The chemical problem at this site was how to grip a surface rich in carboxylates, with a couple of lysines among them and few nonpolar side chains. It belonged to a bacterial adenine-specific DNA methyltransferase, and the binder was a nanobody of 126 residues.

Target sequence: MKYMGSKSRISKYIIPIIQQRIKDYDIKTYIEPFCGGCNIIDKIQCDTKIASDNHKYLIEIFKNLNRIQSLPDFITKEHYSKVRECFNKDLNTYPGWYIGAVGFLASYNGRFFDGGYSGVVCTKAGTERNYYDEARRNLLEQIPRLKDILFQCGDYEELYSDRIDCLFYCDIPYCGVKQYGTSKNFDYDRFWNWAEKMSEKNIVLVSEHKAPSGWDCIWEQEVKRTIDNNKRVKAVEKLFEIRE

Starting nanobody: QVQLQESGGGLVQAGGSLRLSCAASERTSSIKIMGWFRQGPGKEREFAAAIYLGPGDTYYADSVKGRFTISRDNDKNTVYLQMNSLKPDDTAVYYCAATSTFLRRRYGGGEDYYYWGQGTQVTVSS

This is the structural model for those sequences.
Amino acid sequence: MKYMGSKSRISKYIIPIIQQRIKDYDIKTYIEPFCGGCNIIDKIQCDTKIASDNHKYLIEIFKNLNRIQSLPDFITKEHYSKVRECFNKDLNTYPGWYIGAVGFLASYNGRFFDGGYSGVVCTKAGTERNYYDEARRNLLEQIPRLKDILFQCGDYEELYSDRIDCLFYCDIPYCGVKQYGTSKNFDYDRFWNWAEKMSEKNIVLVSEHKAPSGWDCIWEQEVKRTIDNNKRVKAVEKLFEIRE
Amino acid sequence: QVQLQESGGGLVQAGGSLRLSCAASERTSSIKIMGWFRQGPGKEREFAAAIYLGPGDTYYADSVKGRFTISRDNDKNTVYLQMNSLKPDDTAVYYCAATSTFLRRRYGGGEDYYYWGQGTQVTVSS
Repeated sequence: MKYMGSKSRISKYIIPIIQQRIKDYDIKTYIEPFCGGCNIIDKIQCDTKIASDNHKYLIEIFKNLNRIQSLPDFITKEHYSKVRECFNKDLNTYPGWYIGAVGFLASYNGRFFDGGYSGVVCTKAGTERNYYDEARRNLLEQIPRLKDILFQCGDYEELYSDRIDCLFYCDIPYCGVKQYGTSKNFDYDRFWNWAEKMSEKNIVLVSEHKAPSGWDCIWEQEVKRTIDNNKRVKAVEKLFEIRE
Repeated sequence: QVQLQESGGGLVQAGGSLRLSCAASERTSSIKIMGWFRQGPGKEREFAAAIYLGPGDTYYADSVKGRFTISRDNDKNTVYLQMNSLKPDDTAVYYCAATSTFLRRRYGGGEDYYYWGQGTQVTVSS
């Protein structure tokens, strides 16, 4: 699903690493505590798959996939603003899954009601392009891969601290990068302490720019990102696992 | 129910070598780790070596590192302990052990191993 910070470009490198560990260690349960748009977990093969996030409207989408086919193929800027007002004022005008769907699919870069309206634009050729409808169709195509996933809303430490024999893939907010919405004020010390403890009886893989002492970078990739029409900035995607 | 059978123990001169074997009675996909513990005269049982059956990663106690080598044959459900440069202090009953639990940093804890063999005596003469 359209989501800010999606790993879709590097999923082809991350997924084989996850899948090999599931095979080698005979893992029966795969967990993403920070599932975002579910663009990794929907491609993982495992007997039990669990996805969670602390963003309640994100999880409301995935818990109501049977209703997503009822989404309109067009949303006006005025309607987007009404749904955003419902969210901001904590009104009951729209169901949670619809607030979620509009907020992620109709916002620029999937920044939940913080990216501004991303709908219909006119191309240089004079044709119309509906970015909301493109994101909606992509979610519809994803649904068959999501139906066997267990979805939960909540804090990773509260949900999973008693788990053993699992593989956790943790895509946390990147340290030193501007964060939005529920990713603001992420407690990195709390997360890394939890991840170290969980690594005693689970496999824990973390996507981040930096890790504490005692974690190995088991994979990295330079990725060229276009900031404007003529500039590319290198970024390094990294995957960490605790040292033996 | 898994049963472990050790073999290959015996008497050897200091500096010599022995190879221990441990066969599991039947294949089970639930076993993740097999290893060796040892108990010397008047001593507590201690970890010696372990191997992950899937990836083949190996782990050793400091007292045996560089001298002992653990390996596996998954087709035979068997693990081996090659013991080289043996010392009188290596004299012990060697126990095969197995667990179905994923362990990253606790391979030497006997409490995490659920299946045990009867043990095989290794005696290293001076």

The structures and all effects on binding came from computational prediction, and none was measured. Numbering is sequential along each chain and follows no antibody scheme. Each round mutated the template, meaning the best nanobody so far, and was judged against it.

Round one changed arginine 105 to serine in CDR3. The arginine had formed a salt bridge with the target's Glu196, rested against Ile242 and hydrogen-bonded to the Arg243 backbone. Seemingly, predicted affinity was about the same, and the template stayed. Serine only grazed the target's Glu244, so the arginine's contacts were probably worth little overall.

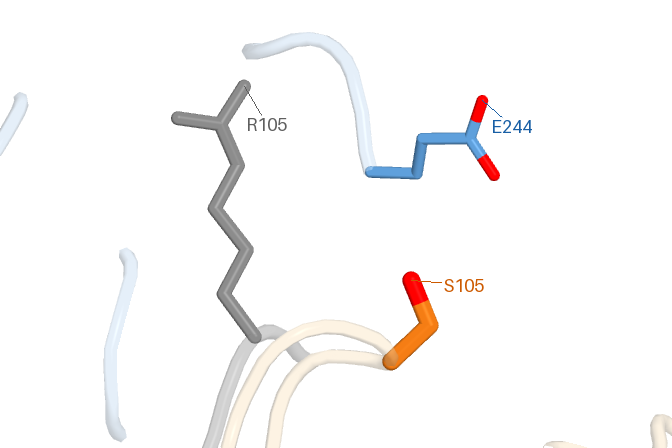
Arginine 105 to serine near the target's Glu244, with the old binder laid onto the new pose, the old side chain gray, the new one orange and target residues blue. Here and below, any dashes link polar atoms that lie close in one sampled model; the text goes by what most predictions agree on, which may be fewer bonds.

Round two combined phenylalanine 102 to methionine with leucine 103 to glutamate, both in CDR3. The phenylalanine had nestled among the target's Tyr25, Lys201, Asn202 and Ile203, its backbone hydrogen-bonded to Asp165, while the leucine lay against Lys201. It would seem that the pair lowered predicted affinity. No reliable pose emerged, and either the lost ring or the added acid could have been responsible.

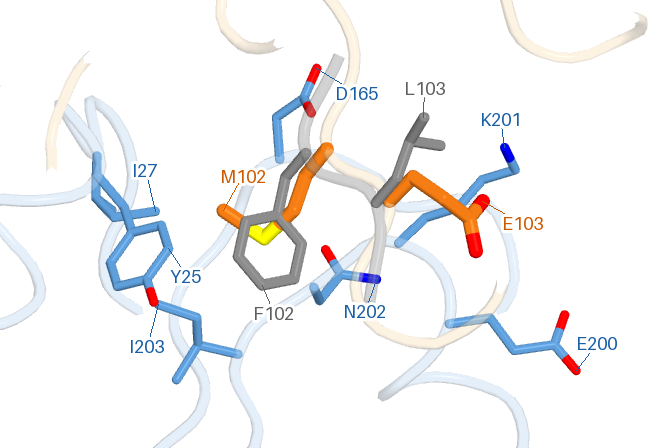
Phenylalanine 102 to methionine and leucine 103 to glutamate, with the target's Tyr25, Lys201 and Ile203.

Round three changed proline 55 to arginine in CDR2, where the proline had leaned on the target's Tyr25. Taken on its own, the mutation appeared to disfavor modelled binding. Arginine gained a salt bridge to the target's Asp24 and a hydrogen bond to Tyr25, but also approached Arg21, whose repulsion may have offset them.

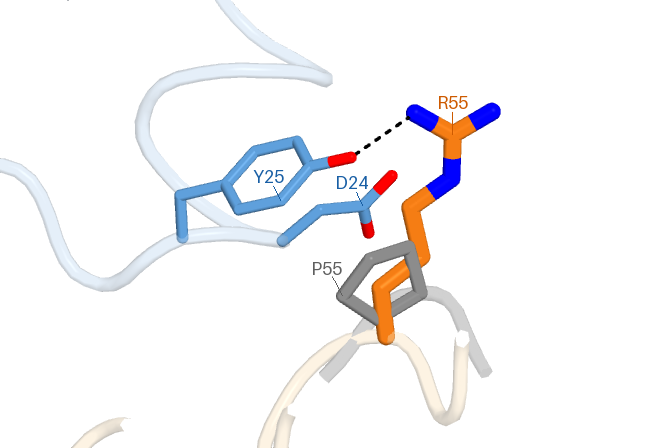
Proline 55 to arginine beside the target's Asp24 and Tyr25.

Round four changed tyrosine 52 to asparagine, replacing another CDR2 contact with the target's Tyr25. The variant behaved as a compromised binder in the prediction. Asparagine still reached Tyr25 but presumably covered it less well than a ring, and the binder's Asp57 now lay near the like-charged target Glu244.

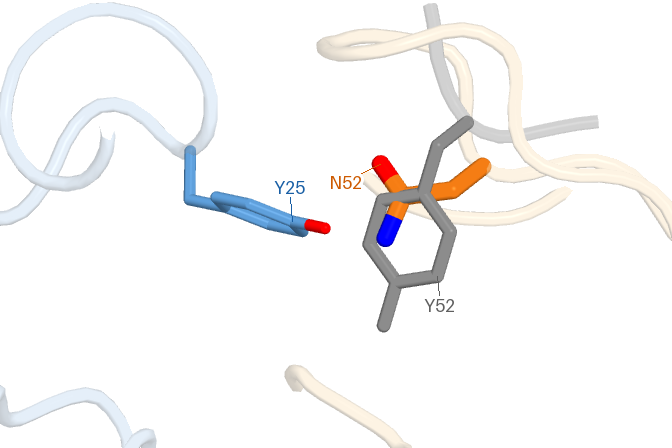
Tyrosine 52 to asparagine beside the target's Tyr25.

Round five changed serine 100 to glycine at a CDR3 position that just brushed the target's Asp165. Computed affinity seemed about level with that of the template, which was retained. Glycine was equally peripheral, suggesting that the hydroxyl had contributed little.

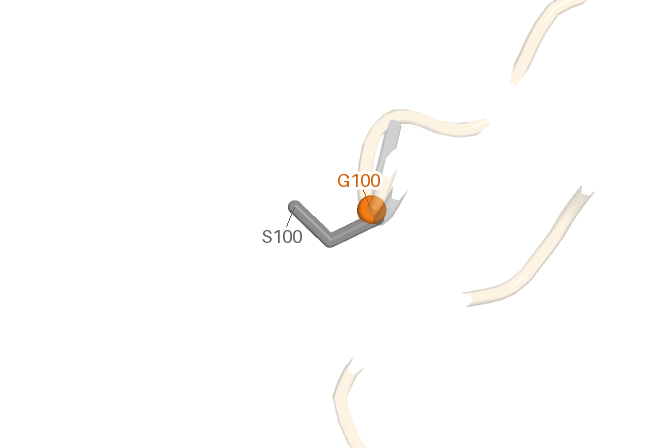
Serine 100 to glycine, with no target residue close enough to draw.

Round six changed glycine 54 to lysine in CDR2, where the glycine had scarcely reached the target's Asp24. It would seem that this raised predicted affinity, and the variant became the template. Lysine lay against Asp24 and hydrogen-bonded to the target's Lys23 backbone, plausibly filling unused space with a charge suited to this acidic edge. Elsewhere, the binder's Arg106 paired with the target's Glu200 while nearing Lys201.

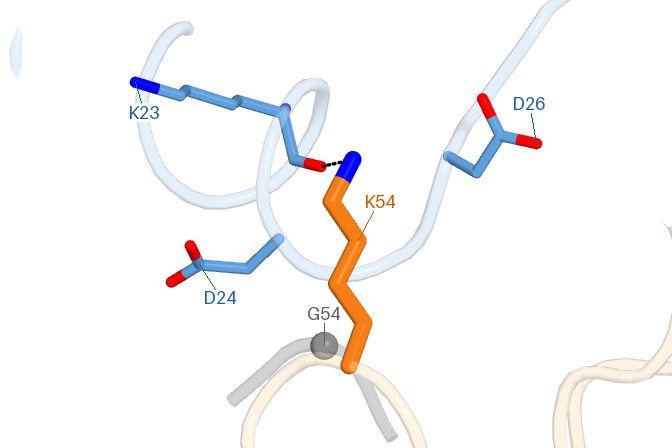
Glycine 54 to lysine beside the target's Lys23, Asp24 and Asp26.

Round seven joined phenylalanine 102 to arginine with arginine 105 to phenylalanine. These had supplied, respectively, the ring between the target's Tyr25 and Ile203 and the salt bridge to Glu196. Taken together, the mutations appeared to disfavor modelled binding strongly, and the pose became uncertain. Since serine had been tolerated at 105, suspicion fell on burying a charge at 102, though neither change was isolated.

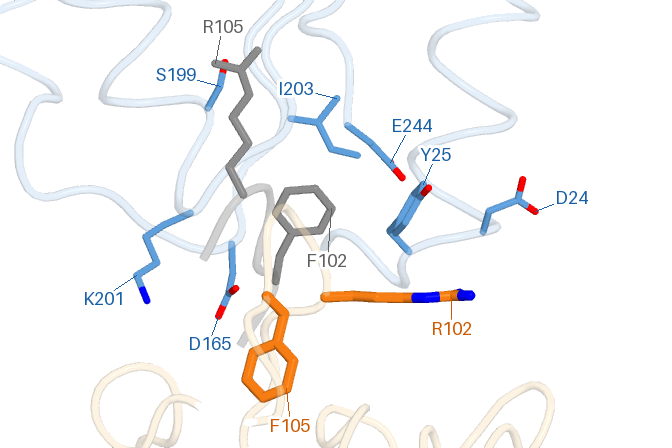
Phenylalanine 102 to arginine and arginine 105 to phenylalanine, with the target's Tyr25, Lys201, Ile203 and Glu244.

Round eight changed arginine 106 to glycine in CDR3. The arginine had touched both the target's Glu200, through a salt bridge, and the like-charged Lys201. The variant behaved as an improved binder in the prediction and became the template. Glycine made no lasting contact, but the binder's Lys32 gained a salt bridge to the target's Asp165, and the binder's Arg104 shifted from Glu241 and Glu244 toward Ser199 and Glu200. Relieved repulsion or a freer loop might explain the gain.

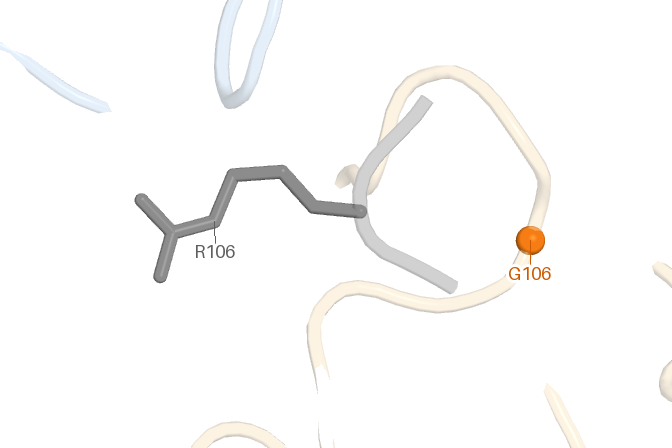
Arginine 106 to glycine, with the old binder laid onto the new pose and no target residue close enough to draw.

Round nine paired tyrosine 52 to arginine with serine 100 to isoleucine. The tyrosine had rested on the target's Tyr25, and the serine had skimmed Asp165. Seemingly, predicted affinity fell. Both replacements kept those contacts, but the binder's Lys32 lost its hold on the target's Asp26 and Asp165. Loss of the ring could again have mattered, although isoleucine might have shared the cost.

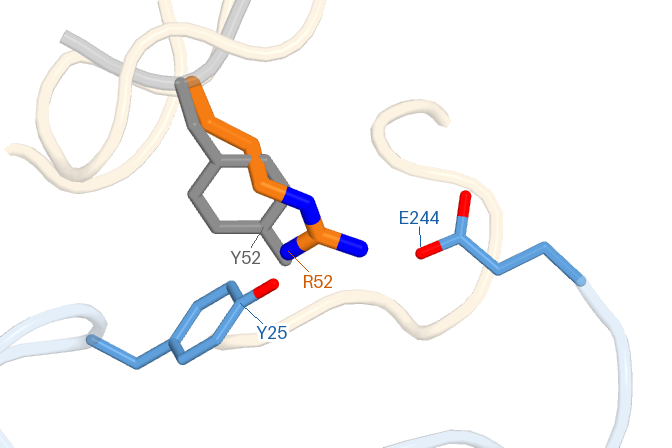
Tyrosine 52 to arginine, with the target's Tyr25 and Glu244.

Round ten changed phenylalanine 102 to leucine, in the pocket formed by the target's Tyr25, Asp165, Lys201, Asn202 and Ile203. It would seem that this left computed affinity lower. Leucine kept the backbone hydrogen bond and most neighbors but missed Lys201, and the salt bridge from the binder's Lys32 disappeared. Hydrophobicity apparently fell short without the ring's size and flat shape.

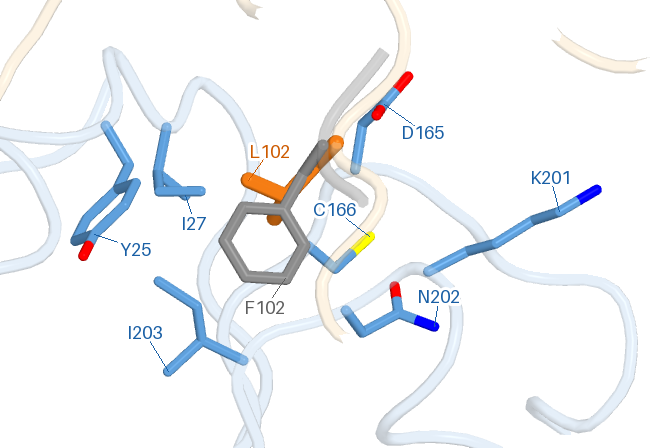
Phenylalanine 102 to leucine among the target's Tyr25, Asp165, Lys201 and Ile203.

Round eleven changed leucine 103 to proline, where the leucine had lain along the target's Lys201. Taken on its own, the mutation appeared to disfavor predicted binding severely. There was no dependable pose to inspect, but proline may have both removed that packing and distorted the backbone between the binder's Phe102 and Arg104.

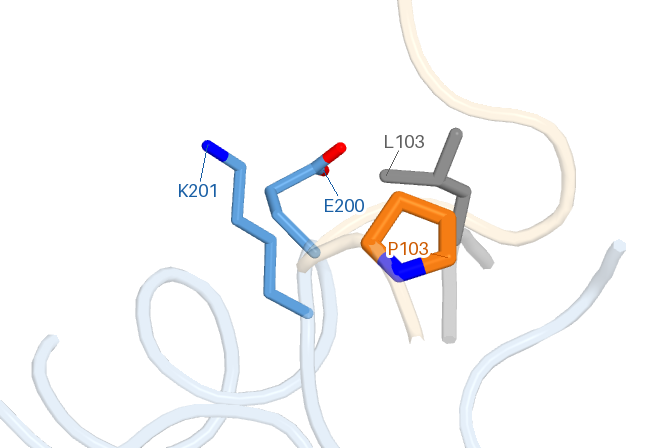
Leucine 103 to proline near the target's Glu200 and Lys201, with the variant laid onto the template's pose.

Round twelve changed proline 55 to glutamate. The proline by then touched both Asp24 and Tyr25 of the target. The variant behaved as a badly compromised binder in the model, with no trustworthy pose. A carboxylate so near the target's Asp24 and Asp26 was probably repelled.

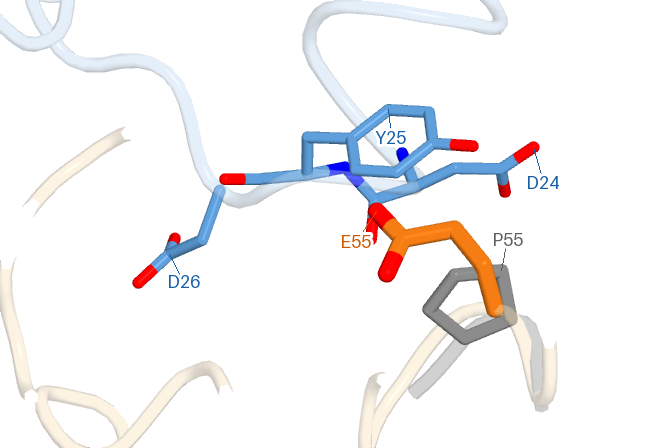
Proline 55 to glutamate near the target's Asp24, Tyr25 and Asp26, with the variant laid onto the template's pose.

Round thirteen combined proline 55 to isoleucine with arginine 105 to leucine. The proline had sat against the target's Asp24 and Tyr25, while the arginine had come to touch only Glu244. Seemingly, predicted affinity rose, and both mutations entered the template. Isoleucine kept the proline's partners, leucine made no persistent contact, and the binder's Lys32 gained hydrogen bonds to the target's backbone at Tyr25 and Asp26. Better nonpolar packing at 55 was plausible, but neither mutation could be credited alone.

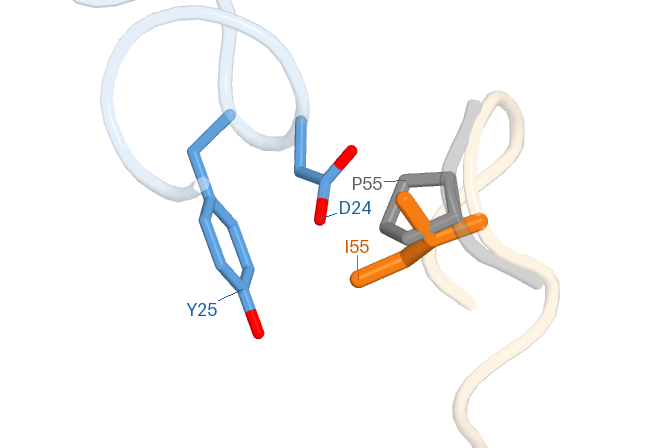
Proline 55 to isoleucine against the target's Asp24 and Tyr25.

Round fourteen changed tyrosine 114 to valine, at a CDR3 position in marginal contact with the target's Ile164. It would seem that this left expected affinity about where it was, and the template stood. Valine had no steady partner, so the ring had probably added little.

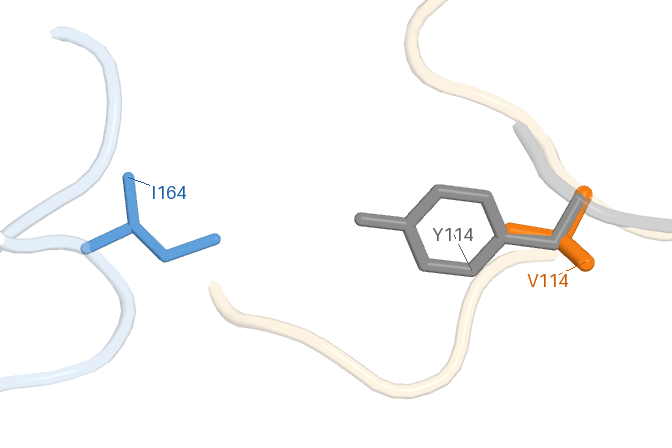
Tyrosine 114 to valine near the target's Ile164.

Round fifteen paired isoleucine 55 to valine with tyrosine 114 to isoleucine. The former residue had covered the target's Asp24 and Tyr25, and the latter had grazed Ile164. Taken together, the mutations appeared roughly neutral for modelled binding and were not kept. Valine preserved both contacts while position 114 lost touch, suggesting that either branched side chain could serve at 55.

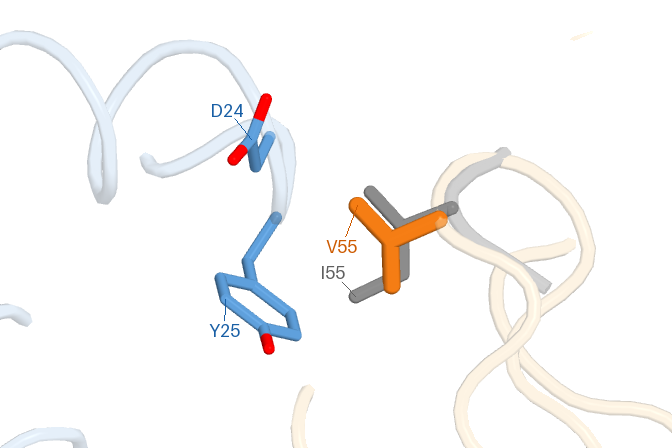
Isoleucine 55 to valine against the target's Asp24 and Tyr25.

Round sixteen changed phenylalanine 102 to glutamine, in the pocket bounded by the target's Tyr25, Lys201 and Ile203. The variant behaved as a much poorer binder in the prediction. Glutamine kept the backbone hydrogen bond to the target's Asp165 but lost Ile203, and the binder's Lys32 lost its backbone partners. A polar amide presumably suited this pocket even less than leucine had.

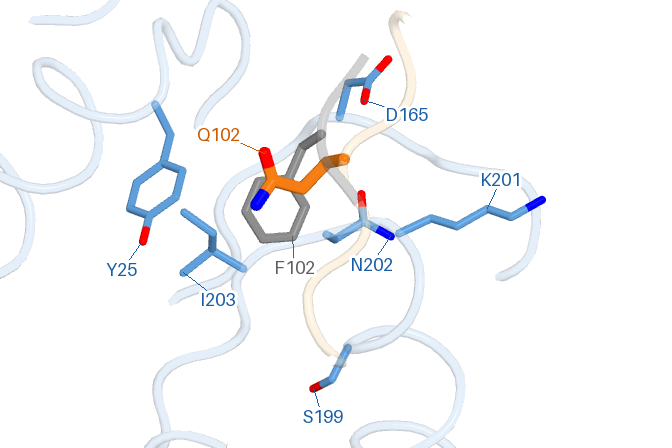
Glutamine in place of phenylalanine 102, among the target's Tyr25, Asp165, Lys201 and Ile203.

The best design was the template from round thirteen, carrying glycine 54 to lysine, proline 55 to isoleucine, arginine 105 to leucine and arginine 106 to glycine. It was predicted to bind far better than the starting nanobody, with a confidently modelled interface.

Final nanobody: QVQLQESGGGLVQAGGSLRLSCAASERTSSIKIMGWFRQGPGKEREFAAAIYLKIGDTYYADSVKGRFTISRDNDKNTVYLQMNSLKPDDTAVYYCAATSTFLRLGYGGGEDYYYWGQGTQVTVSS

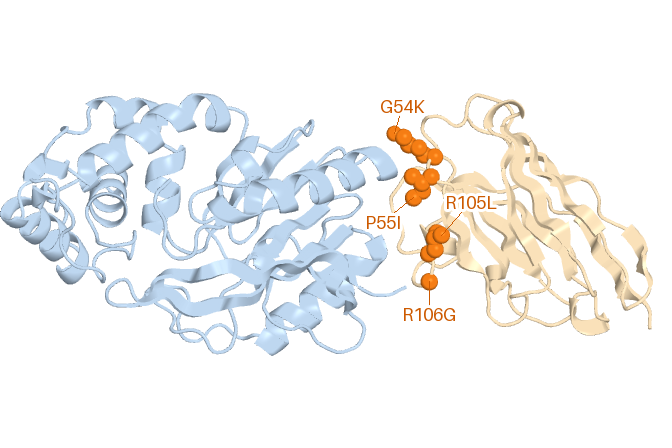
The whole final complex, with the target pale blue, the binder pale orange and side chains that differ from the start as orange spheres.

For this target, the predictions favored nonpolar packing ringed by well-placed charges. The binder's Phe102 filled the pocket between the target's Tyr25, Lys201 and Ile203, and no replacement tried matched its ring. Around it, the preferred residues were tyrosine at 52 and isoleucine or valine at 55 against the target's Tyr25, with leucine at 103 against Lys201. Lysine at 54 reached the target's Lys23 backbone and, in the final model, Asp26. The binder's Lys32, Arg104 and Asp112 engaged the target's Asp165, Glu200 backbone and Lys201, respectively, though none was mutated.

Positions 105 and 114 tolerated losing their contacts, and glycine was preferred to arginine at 106. The predictions argued against smaller or polar residues at 102, proline at 103, giving up the ring at 52, and either charge at 55, especially an acid. Acidic as the site was, a salt bridge offered no assurance of a predicted gain when the same side chain also approached one of the target's positive charges.